The target is an L,D-transpeptidase from a Lentisphaerota bacterium.

Target sequence: MLCTPATVPAVPAEPPASPPSARYLDQARSRGLAPEGRLIVVSVADQRLALLAPTAPPRLYPVSTSKWGVGSWQDSNRTPLGWHRVTDWIGAQAQPGQAFVSREPTGEILPPARWRSVLAADYVLTRILWLDGLEEGLNRGDGIDSRSRYIYLHGTNQEHLLGQPASHGCIRLANRDVMELFDLTLGRQTYCWITEAPLAVE

Starting minibinder: QRPPSDFTLEERRRIKQLNKEIKEVLKELGYDPDDDPEYDRIFREMTELADAGAIEELEELLEELRRRARQ

A model of the two together, with the target as the first chain:
Amino acid sequence: MLCTPATVPAVPAEPPASPPSARYLDQARSRGLAPEGRLIVVSVADQRLALLAPTAPPRLYPVSTSKWGVGSWQDSNRTPLGWHRVTDWIGAQAQPGQAFVSREPTGEILPPARWRSVLAADYVLTRILWLDGLEEGLNRGDGIDSRSRYIYLHGTNQEHLLGQPASHGCIRLANRDVMELFDLTLGRQTYCWITEAPLAVE
Amino acid sequence: QRPPSDFTLEERRRIKQLNKEIKEVLKELGYDPDDDPEYDRIFREMTELADAGAIEELEELLEELRRRARQ
Repeated sequence: MLCTPATVPAVPAEPPASPPSARYLDQARSRGLAPEGRLIVVSVADQRLALLAPTAPPRLYPVSTSKWGVGSWQDSNRTPLGWHRVTDWIGAQAQPGQAFVSREPTGEILPPARWRSVLAADYVLTRILWLDGLEEGLNRGDGIDSRSRYIYLHGTNQEHLLGQPASHGCIRLANRDVMELFDLTLGRQTYCWITEAPLAVE
Repeated sequence: QRPPSDFTLEERRRIKQLNKEIKEVLKELGYDPDDDPEYDRIFREMTELADAGAIEELEELLEELRRRARQ
């Protein structure tokens, strides 16, 4: 007798689960992010940033958030939690290492050798993405307003500290990383979610 | 600690002003925020009091620092 012909094909290996980026993007869309928009997720726990887009794999960057921890109080030097949007992209034509004061380029452009400075000076370098809070009473409103606190994503002269809390409230990136982040988000609606939870992209 | 949404606008404005004034007096006293353990201690005290809504204690801290600055 011949072998039975009724082989049900083996169930194919289950395809990889939907990437956690799809769940993050769904959350952002429920909060008004356009389908073609970009989502930045900052994990304070991981000191990492993920850039998420609907048709591209996640991009991951080491960051530094505040050495003082998380919080929204003005003058607390702490990194605010919650949902934000990027409202301003500053430095589009700046060379890597261009220093800024009050969102204006200075006469100083730091060479790469000074991007790992052991001195305490805290430079805002290369690019600025300025955050605006979306959550009234958490990161938006008098006394606790991320935009009025000048909370940025920006390049740093302390790239050797990335991966650990080291800032005074802003989110620091490597200079080449902030350039890439800037270029990939410019001209697109962009949200930024700052969370204490580990990133769920691995 | 109390989330900022638990505070009235009046409380938030007062805490905002006290934080600003405390940081200004710390600058007048010559502390280096990046290289002084005493700054770290005072600054952490300030932020803990703000989180607790301890406005009277923030006012006391400010007056203590102002006394140091007048010496």

Every structure and outcome here is a computed prediction, and no affinity has been measured.

## Design 1: D51A

In the binder's second helix, D51 hydrogen-bonds to target W73 and forms a salt bridge with target R78. What happens when it becomes alanine?

Result: The design is a far poorer predicted binder than the start. A51 only grazes W73, and the loss of both polar interactions probably explains the drop. D51 stays.

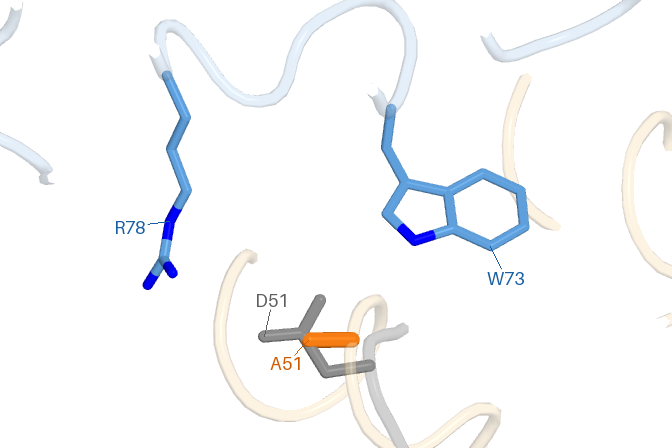
D51A beside target W73 and R78, with the old side chain gray, the new one orange and target residues blue. Dashes in these pictures mark polar contacts in a single prediction; some don't hold up in repeat predictions, and the text doesn't count them.

## Design 2: K23R

K23, in the binder's first helix, makes a salt bridge with target D75 and a hydrogen bond to target N77. How does arginine compare?

Result: It gives a far poorer predicted binder, so K23 remains. R23 still pairs with D75 but loses the bond to N77, suggesting that the placement of the charged group matters.

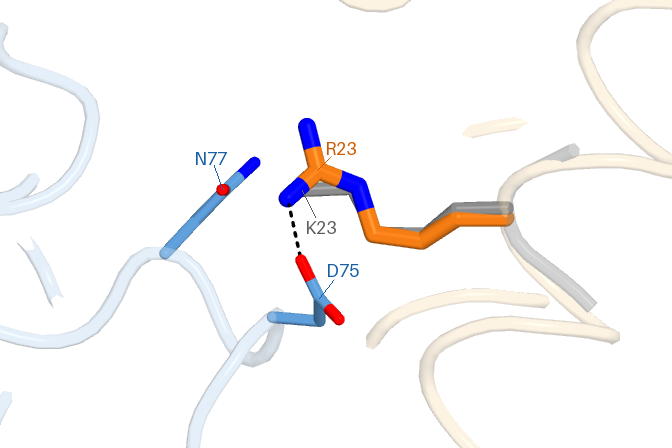
K23R with target D75 and N77.

## Design 3: R44F

Binder R44, in helix 2, lies against target W68. What does phenylalanine do next to this tryptophan?

Result: The swap makes a much poorer predicted binder and is dropped. F44 has only faint contact with target W68 and R78, although binder D40 gains a salt bridge to target K67. The rigid ring may be unable to follow arginine's path along W68.

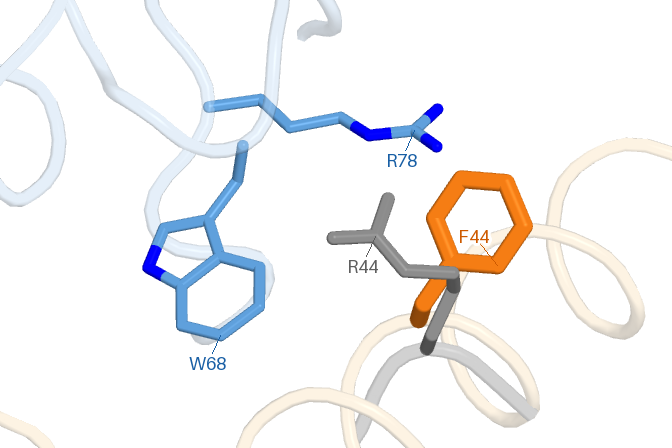
R44F with target W68 and R78.

## Design 4: K16Y

Binder K16, in helix 1, rests against target Q74 and G143 and forms a salt bridge with target D142. How does tyrosine fare here?

Result: This is a far poorer predicted binder, and lysine stays. Y16 still meets Q74 and G143, but the salt bridge is gone. Target W73 also loses its contact with binder A50 and its hydrogen bond to binder D51, so the cost may extend beyond the missing charge.

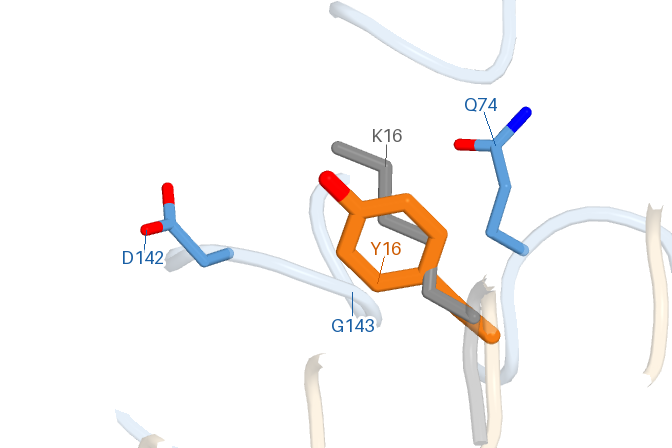
K16Y with target Q74, D142 and G143.

## Design 5: K16R

Arginine preserves the positive charge that binder K16 brings to target Q74, G143 and D142. What follows from this swap?

Result: The design is again a far poorer predicted binder and is set aside. R16 keeps the same partners, including the salt bridge to D142, so the contacts do not explain the decline.

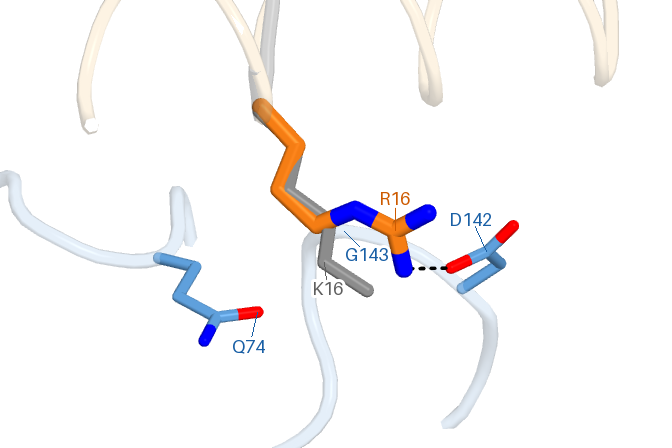
K16R with target Q74, D142 and G143.

## Design 6: F7Y

F7, in the binder's opening loop, sits against target W73. What is the effect of adding a hydroxyl to its ring?

Result: Tyrosine makes a poorer predicted binder, so F7 is retained. Y7 still contacts W73, while binder D34 loses touch with target A120. The hydroxyl may be awkward to accommodate, though the contacts give no clear cause.

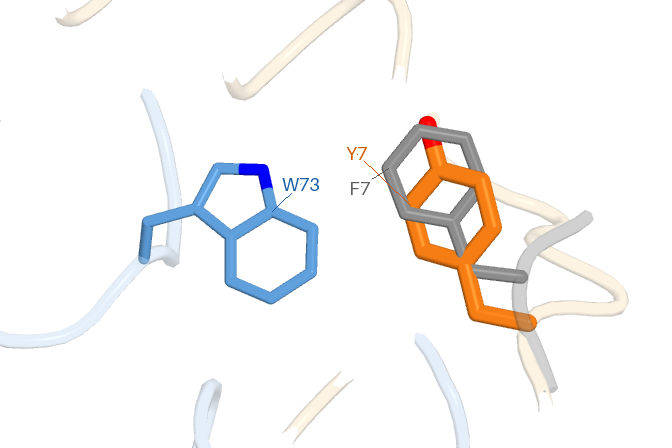
F7Y with target W73.

## Design 7: R12Y

Binder R12, in helix 1, lies against target W73 and I144. How does tyrosine do between these hydrophobic neighbours?

Result: A far poorer predicted binder emerges, and the swap is discarded. The binder cannot be placed reliably on the target, leaving no trustworthy contacts from which to infer a reason.

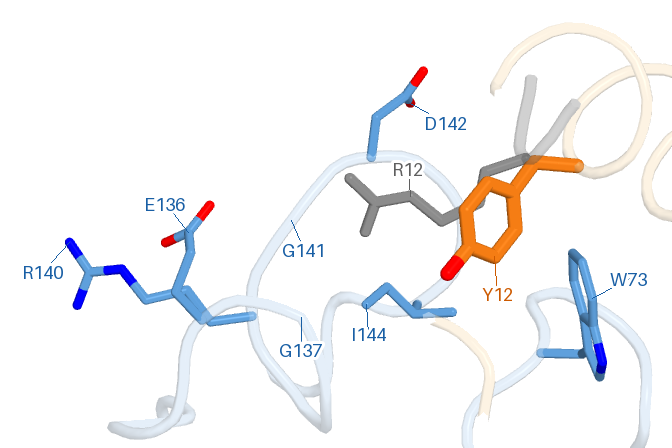
R12Y with nearby target residues, including W73, D142 and I144.

## Design 8: K16L

Binder K16 touches target Q74 and G143 and pairs with target D142. What if it becomes the nonpolar leucine?

Result: The design is a much poorer predicted binder, with no dependable model of how it sits. Leucine cannot form the salt bridge, but arginine keeps it and also fares badly, so lysine's shape may matter along with its charge. The start remains the best design so far.

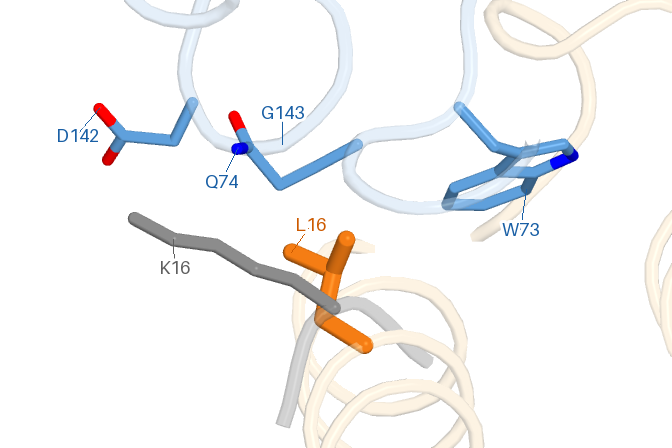
K16L with target W73, Q74, D142 and G143.

## Design 9: P4L

P4, in the binder's opening loop, contacts target I144. What does leucine change?

Result: This design is a better predicted binder and becomes the best design so far. L4 settles against target W73 and L138. Binder S5 loses its contact and backbone hydrogen bond with target G137, and binder D34 parts from target A120. The new hydrophobic packing appears to outweigh those losses.

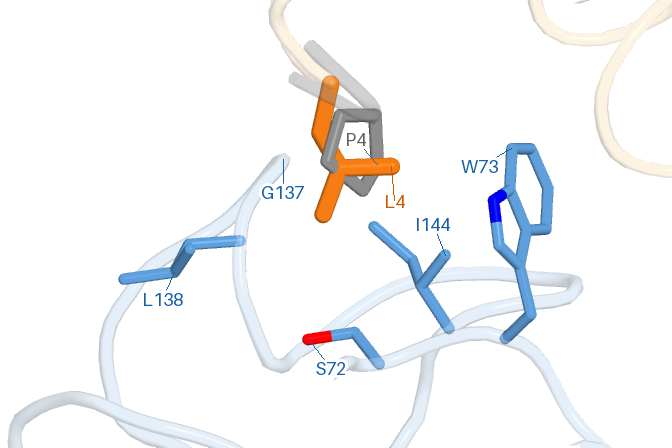
P4L with target S72, W73, G137, L138 and I144.

## Design 10: N19K

Binder N19, in helix 1, hydrogen-bonds to the backbone of target Q74. With P4L in place, how does lysine fare at this position?

Result: It yields a far poorer predicted binder than the best design so far, so N19 stays. The modelled placement is too uncertain to interpret, but a long lysine plausibly cannot reproduce the short amide's backbone bond.

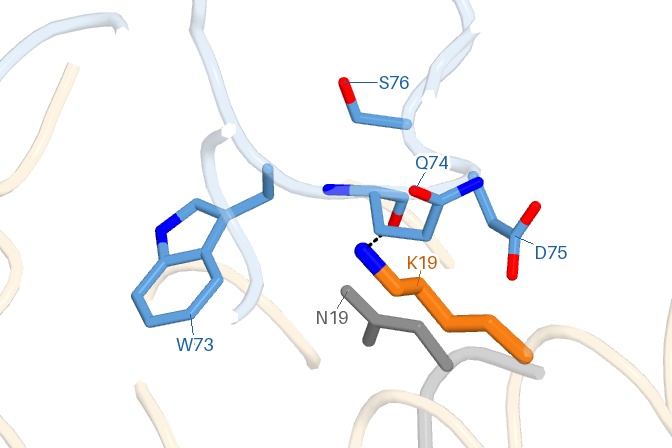
N19K with target W73, Q74, D75 and S76.

## Design 11: T47N

In the P4L design, binder T47 in helix 2 rests against target S76. What happens with asparagine?

Result: The swap gives a better predicted binder, making P4L/T47N the best design so far. N47 contacts target S76 and R78 and hydrogen-bonds to the S76 backbone. Its amide extends farther than threonine's hydroxyl, which probably brings that backbone within reach.

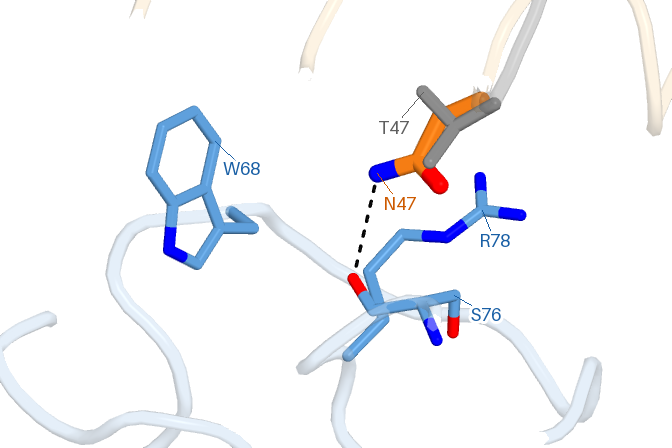
T47N with target W68, S76 and R78.

## Design 12: K20R

Binder K20, in helix 1, only brushes target D75. Does arginine make a difference?

Result: As a predicted binder, the design is about level with P4L/T47N, and the swap is not kept. R20 also just skims D75, so neither side chain seems to contribute much.

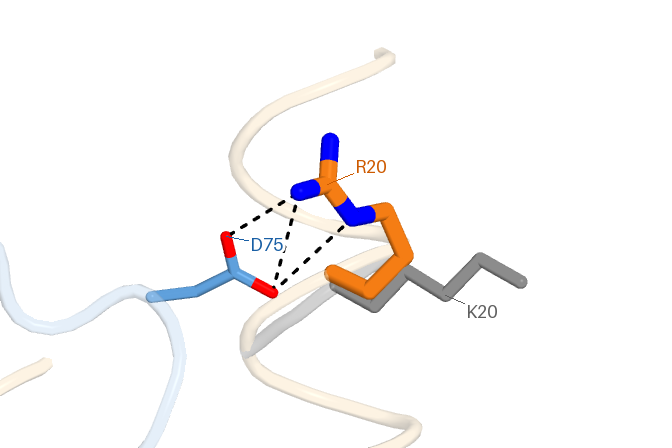
K20R with target D75.

## Design 13: Q1N

Q1, at the tip of the binder's opening loop, has no consistent target partner. What comes of shortening it to asparagine?

Result: Predicted binding is essentially unchanged, and Q1 stays. N1 finds no partner either, as expected for a position outside the interface.

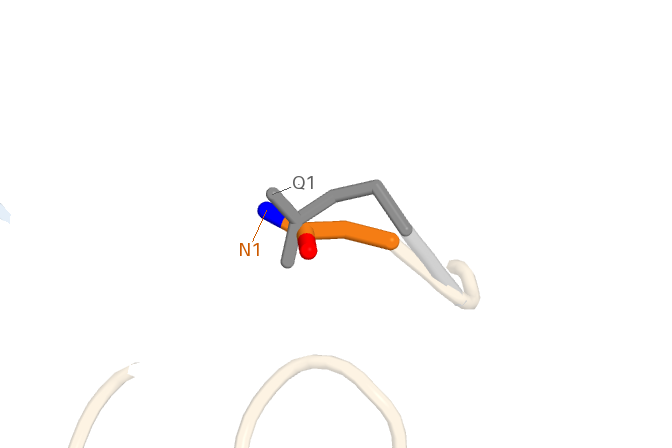
Q1N, with no target residue close enough to be drawn.

## Design 14: I42T

Binder I42, in helix 2, makes no lasting contact with the target. How does the smaller, more polar threonine compare?

Result: The design is a comparable predicted binder and is not carried forward. T42 also stays clear of the target. Binder R44 gains a hydrogen bond to the backbone of target K67, without evident benefit.

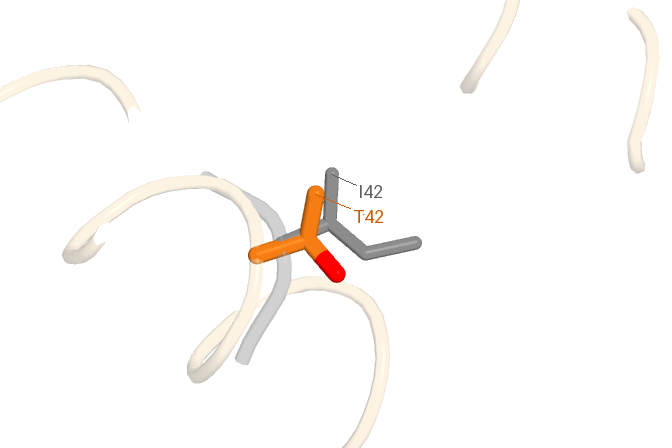
I42T, with no target residue near enough to show.

## Design 15: Y39R

Binder Y39, in helix 2, leans on target W68. What happens when arginine replaces the ring?

Result: This is neither a clearly better nor a clearly poorer predicted binder, so Y39 remains. R39 hardly reaches W68, while binder L4 adds a contact with target I144. Either the changes offset each other or the tyrosine contact matters little.

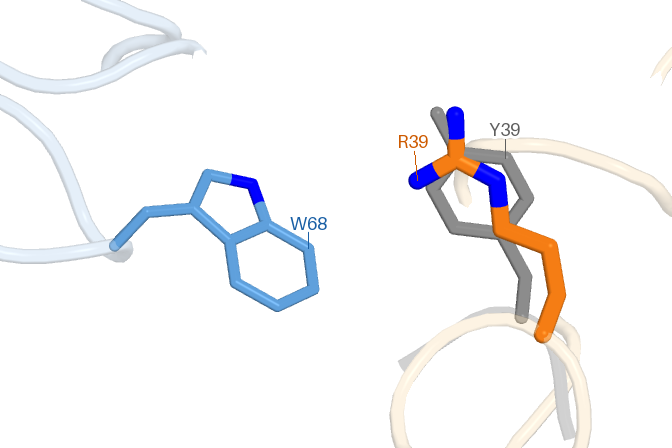
Y39R with target W68.

## Design 16: Y39T

What if binder Y39, which contacts target W68, is instead cut back to threonine?

Result: Predicted binding again holds about steady, and the swap is not adopted. T39 has no stable target contact. Elsewhere, binder P33 meets W68, binder D40 trades packing against W68 for a hydrogen bond to it, and binder R44 bonds to the backbone of target K67. Together, the two swaps suggest that the ring is dispensable, perhaps because other residues adjust.

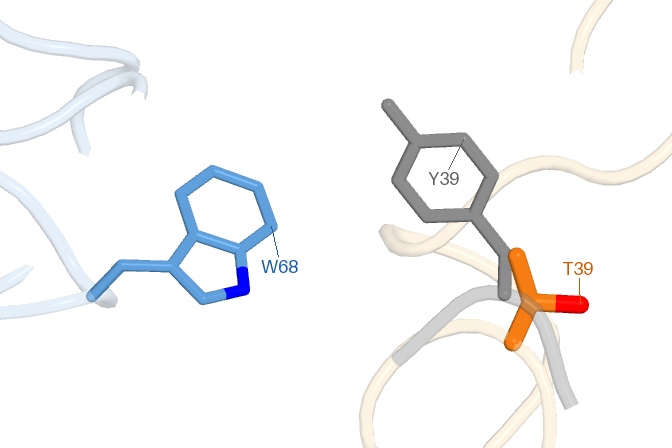
Y39T with target W68.

## Design 17: P33A

Binder P33, in the loop after helix 1, lightly touches target K67 and W68. What does alanine do there?

Result: It gives a similar predicted binder, and P33 is kept. A33 makes no regular target contact, so proline's glancing touch probably adds little.

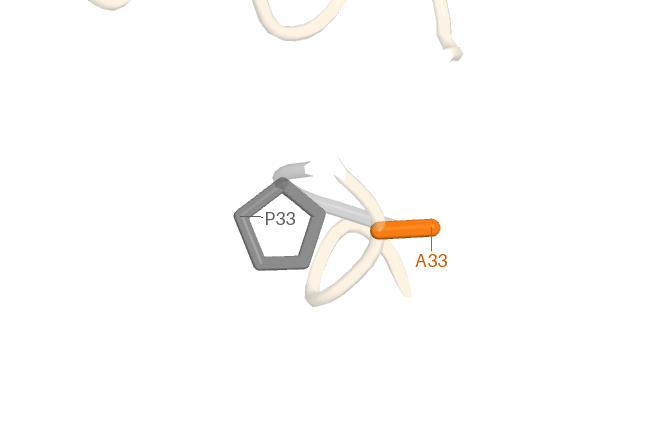
P33A, with no target residue close enough to be drawn.

## The final design

The best design overall is P4L/T47N, a far better predicted binder than the start, with a confidently modelled interface.

Final sequence: QRPLSDFTLEERRRIKQLNKEIKEVLKELGYDPDDDPEYDRIFREMNELADAGAIEELEELLEELRRRARQ

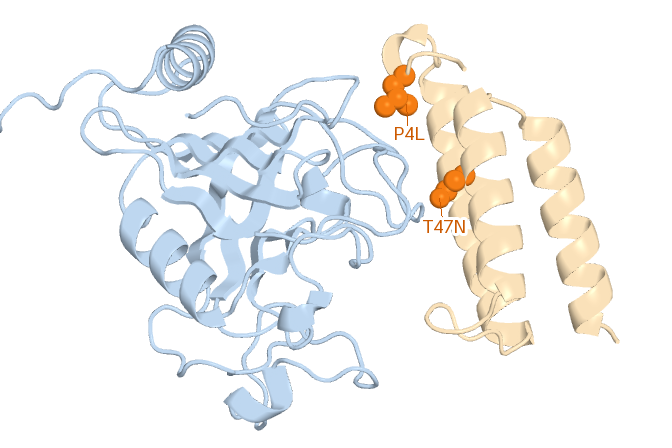
The final complex, with the target pale blue, the binder pale orange and the side chains changed by P4L/T47N as orange spheres.

The site consists of target loops, and the predictions favor a binder that surrounds target W73 with nonpolar surface. Binder L4, F7, R12, I15 and A50 all contact it. Among the residues tried, leucine is preferred at position 4, where it also reaches target L138, phenylalanine at 7 and arginine at 12. At target W68, the flexible binder R44 is favored over phenylalanine. Binder D40 and F43 also lie there, but are untested.

The predictions also favor polar side chains of a particular reach. Binder K16 pairs with target D142, K23 with target D75 and N77, and D51 with target R78 and W73. Asparagines at binder positions 19 and 47 bond to the backbone of target Q74 and S76, respectively.

The swaps to avoid are those that strip away these polar partners, put aromatic rings at binder positions 12, 16 or 44, or treat arginine as equivalent to lysine at 16 or 23. Binder positions 1, 20, 33, 39 and 42 tolerate the swaps tried, with no clear gain in predicted binding.